The target was a DUF2057 family protein from Shewanella, possibly a single domain of it. Its site combined a largely hydrophobic helix face with neighboring strands and loops.

Target sequence: MKNIFTKKTHHILGITFVICSQLYIGTASATTLKTSENLSVVSVNGRSIPSYEKIEVSTEKALIELKYRDNFDTNADDSGNWVTSNSLYLILPFESHKKYELITPTINTEEKARDFIKAPTIQLLVNGHPTGEYKLESQSELFTRMLIGTL

Starting nanobody (VHH): QVQLVESGGGLVQTGGSLRLSCAASGRTDSIVGMGWFRQAPGKEREFVSSIMSGTGRTFYANSVKGRFTISRDNAKNTVYLQMNSLKAEDTAVYYCAALSLSEDYYTGDIFKMYWGQGTQVTVSS

Computed backbone of the complex, before any changes:
């Protein structure tokens, strides 16, 4: 039976430091934002967003203007029971190359929709993973909160 | 940096009208909304009205709804507050405010509020 011992080489104090260039990969995929169908993005940072466009966010934080609108049709004429909010505002931080989604709770009645508008809270998904709930603000709530932050 | 200059304040009798103006200068392309606040003697500064830059959406405090109208001239970067049917309770210093995108992410704030120096409105009976 042979006993073979591998020689350990005492290593080099002068090991070349590998320069790990952290390549933040040049696949400049935009950060995106989607919403539930009953919630639409109307503007980003004060710039109007056309309907049906994919929303790309190029800033690390953005002011999102949203509107809630849904139909609770109880008859065939489709003149219906539309529930529509005033503009609602949310400030979000955005990480590069992430997919953001704003999801309303389940709202299947006109009464639930009117209750939602009184105290609108949405869920945020990042790459499909729930990250928390956020309150949406009216224009006056937004401006008043910014006033308090400056006092 | 955004600078705001108000004008149009003054003394008016109850039931009268005034038109306030707020001219914005500097980095006006960073403004996402503008508005008016007021502060009566011995009271806290309170929201009056606002207008959003891109959409032009307006909002009013209940105390002024139907009497005051906010509007914007985008070419002049100027916001107006038309004040009709003035009451003694409308006596205050009126401040223009601009909500602007900050370029200074290292301070932790992405938005800043800029203020004018205020213009006095006095409504006498």

Numbering is sequential along each chain and follows no antibody scheme. All structures and binding outcomes here were predicted computationally, not measured.

Initially, the target helix bearing Q139, F143, M146 and L147 lay against the nanobody's framework and its CDR2 and CDR3 loops. CDR2 also reached target E65 and S87, while CDR3 covered target L63 and I91. Each variant was built on and compared with the baseline, the best design up to that point.

Variant 1 combined T55R, F59K and I110W. Binder T55 had hydrogen-bonded to target E65, F59 had rested on target Q139 and S140, and I110 had met target K61. The combination was computed to be unfavorable. No reliable binding geometry emerged, so contacts could not explain the loss.

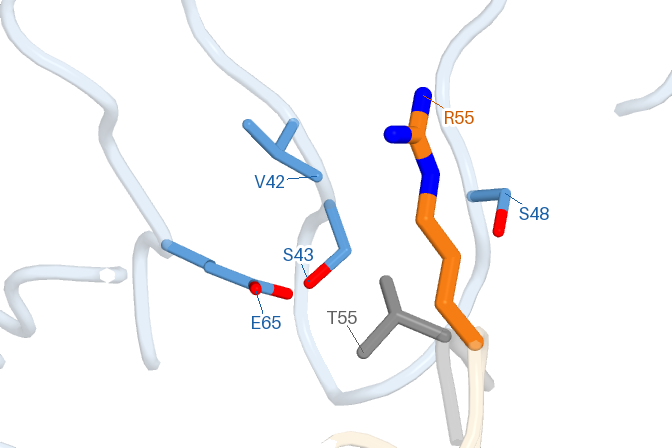
T55R is shown near target V42, S43, S48 and E65, with the old side chain gray, the new one orange and target residues blue. These views use one predicted model apiece and draw its polar contacts as dashes; the text goes by what most predictions agree on, which may be fewer bonds.

Variant 2 made G33N in CDR1 and I51F in CDR2, where the old residues only grazed target F143 and Q139, respectively. The calculation strongly disfavored it and could not place the nanobody with confidence. Either larger side chain may have disturbed its loop.

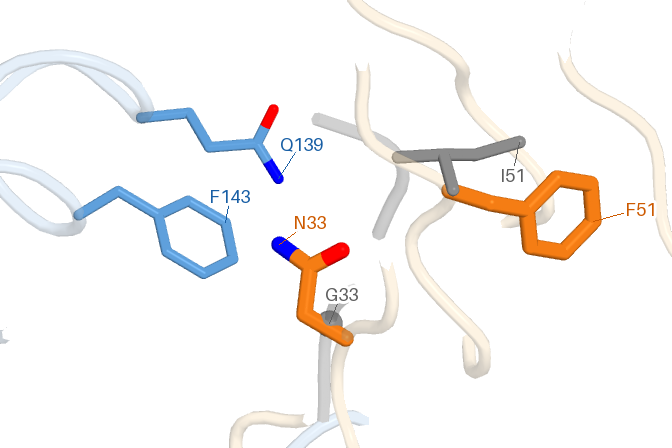
G33N and I51F are shown with target Q139 and F143.

Variant 3 carried S50V, F59H and I110Y. Binder S50 had hydrogen-bonded to target Q139 beside F143, while the other two residues had touched target Q139, S140 and K61. By the model, it was much less likely to bind. Its placement was uncertain, though the loss of the serine hydroxyl was one plausible cost.

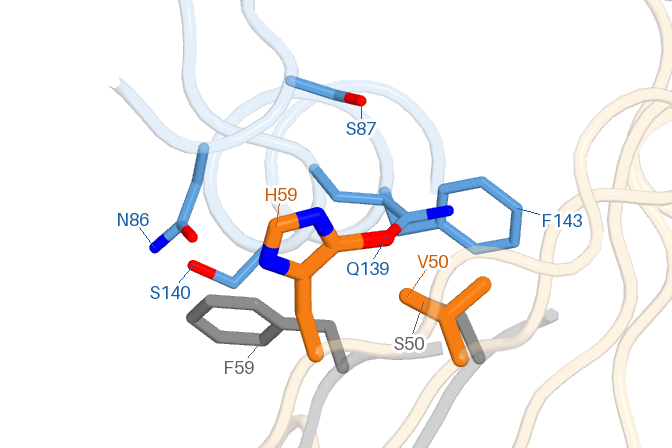
S50V and F59H appear with target N86, S87, Q139, S140 and F143.

Variant 4 paired G33T, at the edge of target F143, with L99T, replacing a CDR3 leucine nestled against target L142, F143 and M146. The pair was computed to be strongly unfavorable, with no dependable complex. A short, polar threonine would probably cover that hydrophobic patch poorly, although its effect was not isolated.

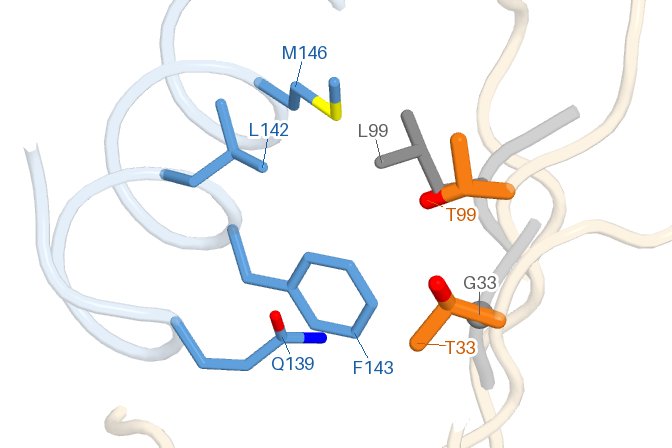
L99T and G33T are drawn beside target Q139, L142, F143 and M146.

Variant 5 introduced G54A, R57S and I110L. Binder G54 had shared a backbone hydrogen bond with target G46, and I110 had leaned on target K61. Binder R57 had formed a salt bridge with target E65 and hydrogen bonds with S87 and Q139, close to the target's positively charged K67.

The calculation strongly favored this variant, which became the baseline. A54 lay against target G46 and R47, with a backbone hydrogen bond to S48. S57 hydrogen-bonded to target E65 and S87 and kept the backbone bond to Q139, while L110 reached target A62 as well as K61. Elsewhere, binder T55 and F59 gained contacts, and V32 and F111 lost some. Serine may have preserved the polar network while relieving repulsion from target K67, but the gain could not be assigned to one edit.

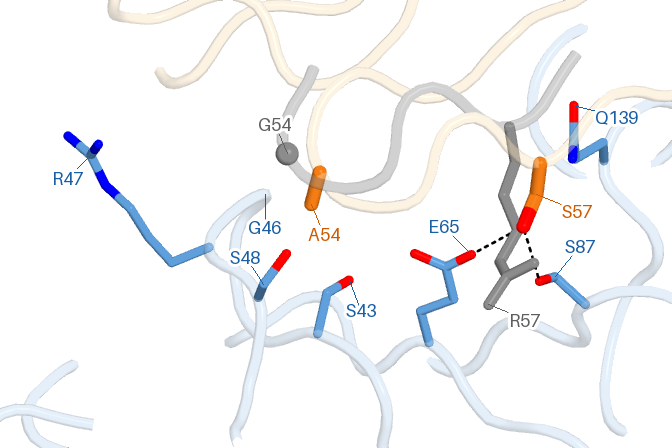
R57S and G54A are shown among target G46, R47, S48, E65, S87 and Q139.

Variant 6 comprised I51L, A54R and L99A. Binder I51 had skimmed target Q139, A54 had met the target's G46–S48 loop, and L99 had covered the helix patch. The model rated it much less likely to bind and found no convincing arrangement. Arginine near target R47 may have been repelled, and alanine may have left a gap over the helix.

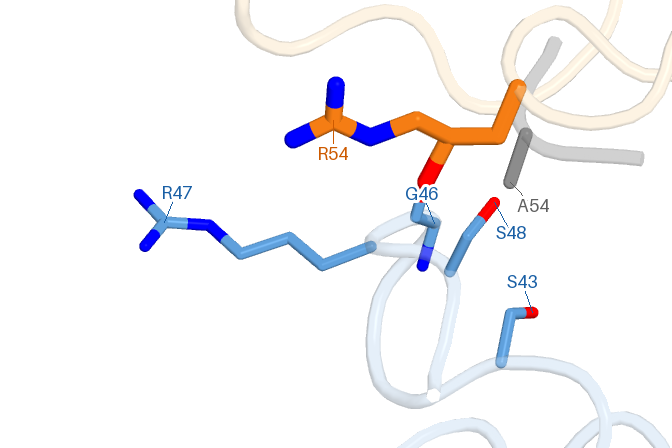
A54R is shown beside target S43, G46, R47 and S48.

Variant 7 applied G33R, T58S and K112F to residues in marginal contact with target F143, Q139 and M146, respectively. It was strongly disfavored by the calculation. The binding geometry was unresolved, and those faint original contacts did not explain the result.

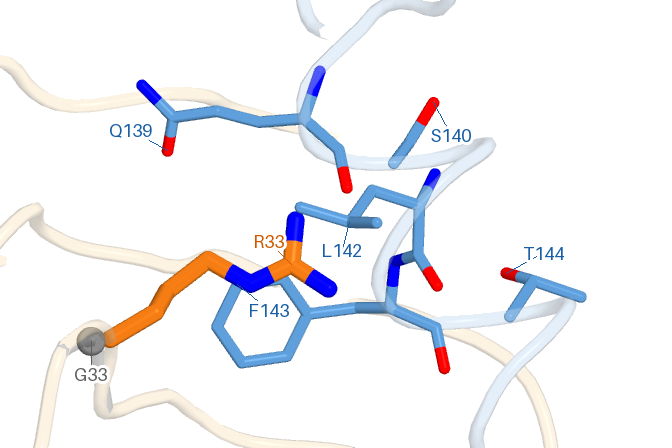
G33R is overlaid on the baseline complex near target Q139, L142 and F143.

Variant 8 joined E103D and F111L in CDR3. Binder E103 had no persistent partner, whereas F111 had rested on target L63 and I91. The pair was computed to be favorable and was carried into the baseline. L111 kept both contacts and added target M146, and neighboring L110 gained target L63 and I91. D103 still made no stable contact. The smaller leucine probably fitted better between strands and helix, although a contribution from E103D could not be excluded.

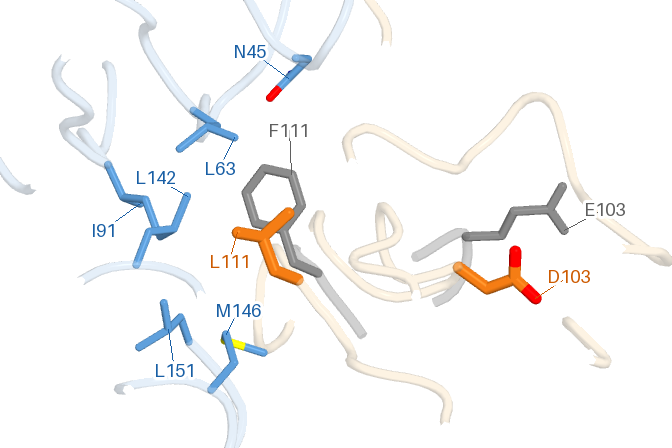
F111L and E103D are shown with target residues including L63, I91 and M146.

Variant 9 contained I51Y, A54W and T55V. Binder I51 had brushed target Q139, A54 had bonded to target S48, and T55 had touched target V42 while bonding to E65. The calculation disfavored the set. Y51 remained peripheral, W54 traded the S48 bond for one to the backbone of target G46, and V55 only grazed S48. Valine resembles threonine but lacks its hydroxyl, so losing the E65 bond may have contributed.

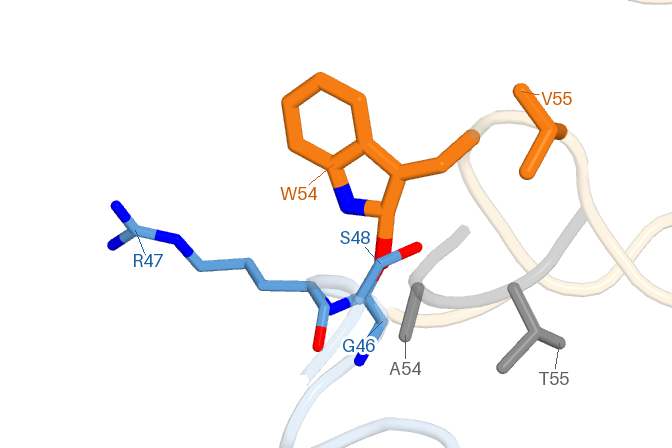
A54W and T55V appear near target G46, R47 and S48, with the old binder superimposed on the new pose.

Variant 10 made S50Y, M52L and L110Y. Binder S50 and M52 had both met target Q139 and F143, with M52 also touching target Y89. L110 had spanned target K61, A62, L63 and I91. Binding was much less likely, by the model, and no trustworthy complex resulted. Either tyrosine may have been too bulky for its space.

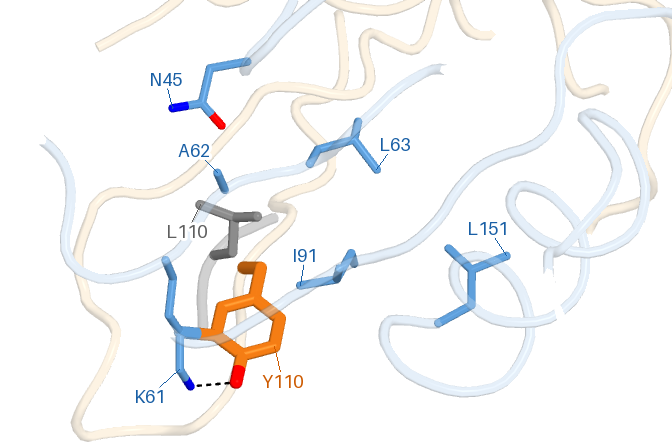
L110Y is drawn with target K61, A62, L63 and I91.

Variant 11 combined S50Y with L110M and the reversion L111F, replacing the serine bonded to target Q139 and both leucines over target L63 and I91. It was computed to be strongly unfavorable and could not be reliably positioned. Sharing S50Y with variant 10 suggested crowding at the helix, without establishing it.

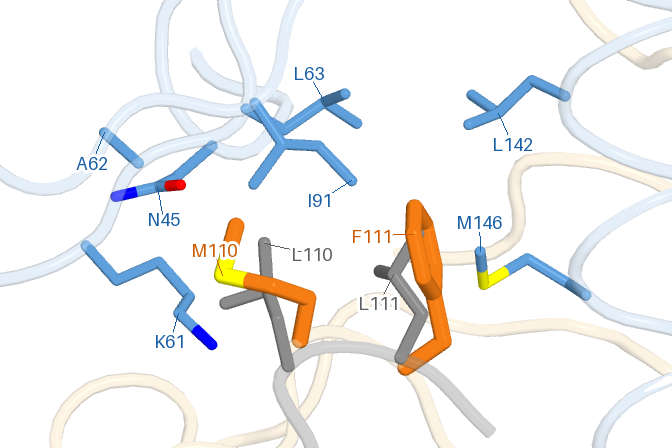
L110M and L111F appear against target K61, A62, L63, I91 and M146.

Variant 12 introduced T55N and L111Q. The threonine had contacted target V42 and E65, and the leucine target L63, I91 and M146. The calculation strongly disfavored the pair. N55 kept the E65 bond but lost V42, and Q111 lost L63. The nanobody shifted, gaining some contacts but separating its A54 from target R47 and S48. Polar glutamine was probably a poor match for the hydrophobic surface.

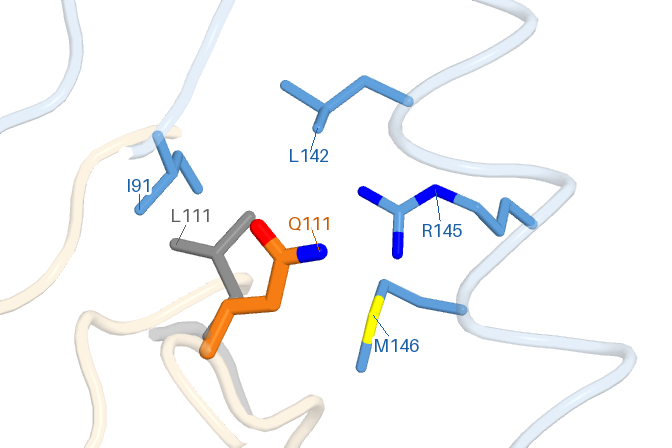
L111Q is shown near target I91, L142, R145 and M146, with the old binder superimposed on the new pose.

Variant 13 carried G33W and Y106H, at residues that had lightly touched target F143 and E60, respectively. By the model, it was much less likely to bind. W33 contacted target Y89, Q139, L142 and F143, while H106 had no lasting partner. However, binder F47, M52 and A54 lost their packing against target S140, F143 and G46, respectively. Tryptophan may have made its contacts by displacing established ones.

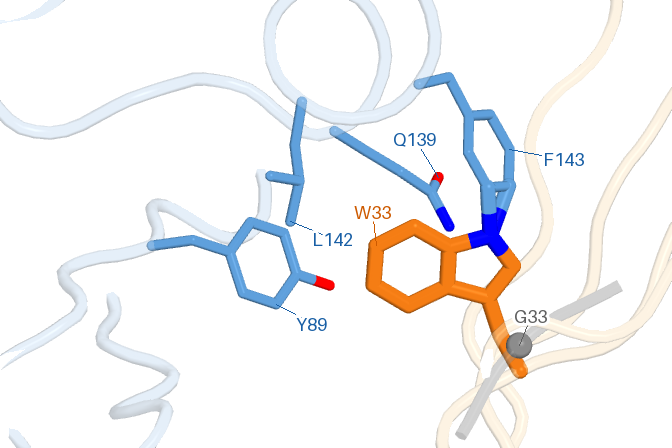
G33W is drawn among target Y89, Q139, L142 and F143.

Variant 14 used T55P and L111H, replacing the threonine bonded to target E65 and the leucine bridging target L63, I91 and M146. The result was computed to be strongly unfavorable. P55 retained only target V42, H111 lost L63, and the neighboring CDR2 bonds to target S48 and S87 disappeared. Proline may have distorted the loop, while histidine likely shared glutamine's polarity problem.

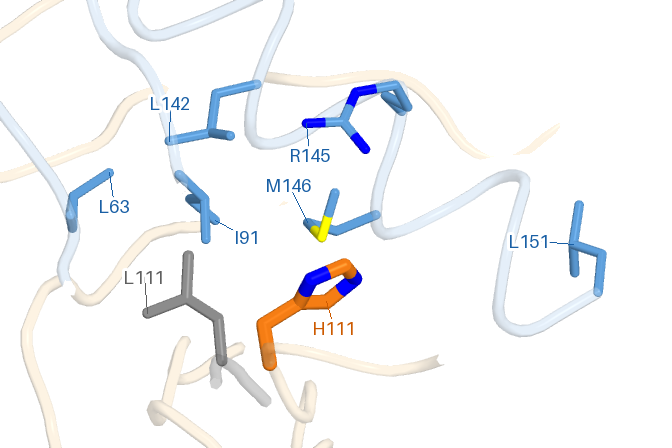
L111H is shown with target L63, I91, L142 and M146.

Variant 15 made T55S and S57I. Both old residues had hydrogen-bonded to target E65, with T55 also touching target V42 and S57 bonding to target S87. The calculation disfavored it. S55 kept its bond but lost V42, and I57 retained only the backbone bond to target Q139. This suggested roles for the threonine methyl and the serine hydroxyl, though they were not tested separately.

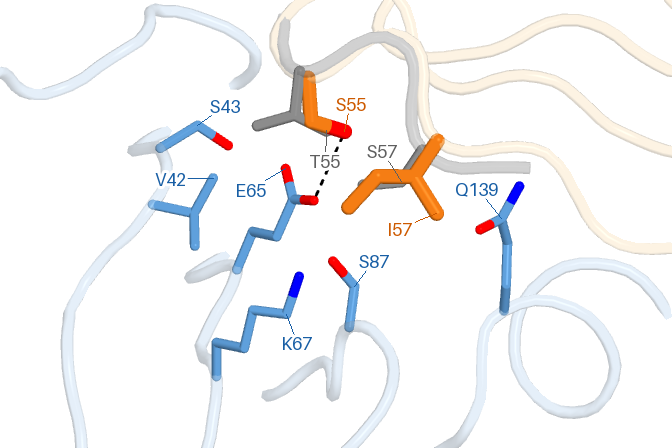
S57I and T55S appear beside target V42, E65, K67, S87 and Q139.

Variant 16 combined S57V, L99R and L111I. The serine had bonded to target E65 and S87, and the leucines had covered the target's hydrophobic helix and strand surfaces. The model judged binding much less likely and gave no reliable orientation. A buried charge at position 99 and a missing hydroxyl at 57 were plausible causes.

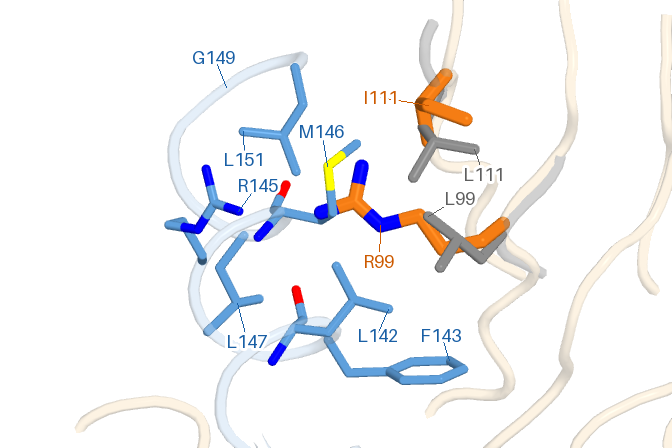
L99R and L111I are overlaid on the baseline complex near target L142, F143, R145 and M146.

The best design overall was variant 8, carrying G54A, R57S, E103D, I110L and F111L. The calculation strongly favored it over the start, and its interface was predicted with confidence.

Final sequence: QVQLVESGGGLVQTGGSLRLSCAASGRTDSIVGMGWFRQAPGKEREFVSSIMSATGSTFYANSVKGRFTISRDNAKNTVYLQMNSLKAEDTAVYYCAALSLSDDYYTGDLLKMYWGQGTQVTVSS

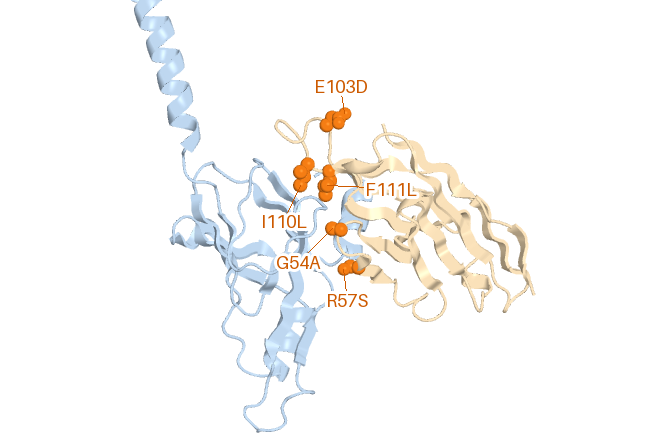
The final complex is shown with the target pale blue, the binder pale orange and side chains that differ from the start as orange spheres.

Overall, the predictions favored hydrophobic coverage of the target helix by binder F37, F47, M52, L99, M113 and W115, with leucines at 110 and 111 over target L63 and I91. In CDR2 they favored compact side chains: A54 against the target loop, and hydroxyls at S50, T55 and S57 for target Q139, E65 and S87, flanked by aromatic F59. Disfavored variants included those that enlarged binder G33, replaced L99 or T55, put bulky aromatics at 50, 54 or 110, or made 111 polar. Because edits always came in groups, these preferences for individual positions remained inferences.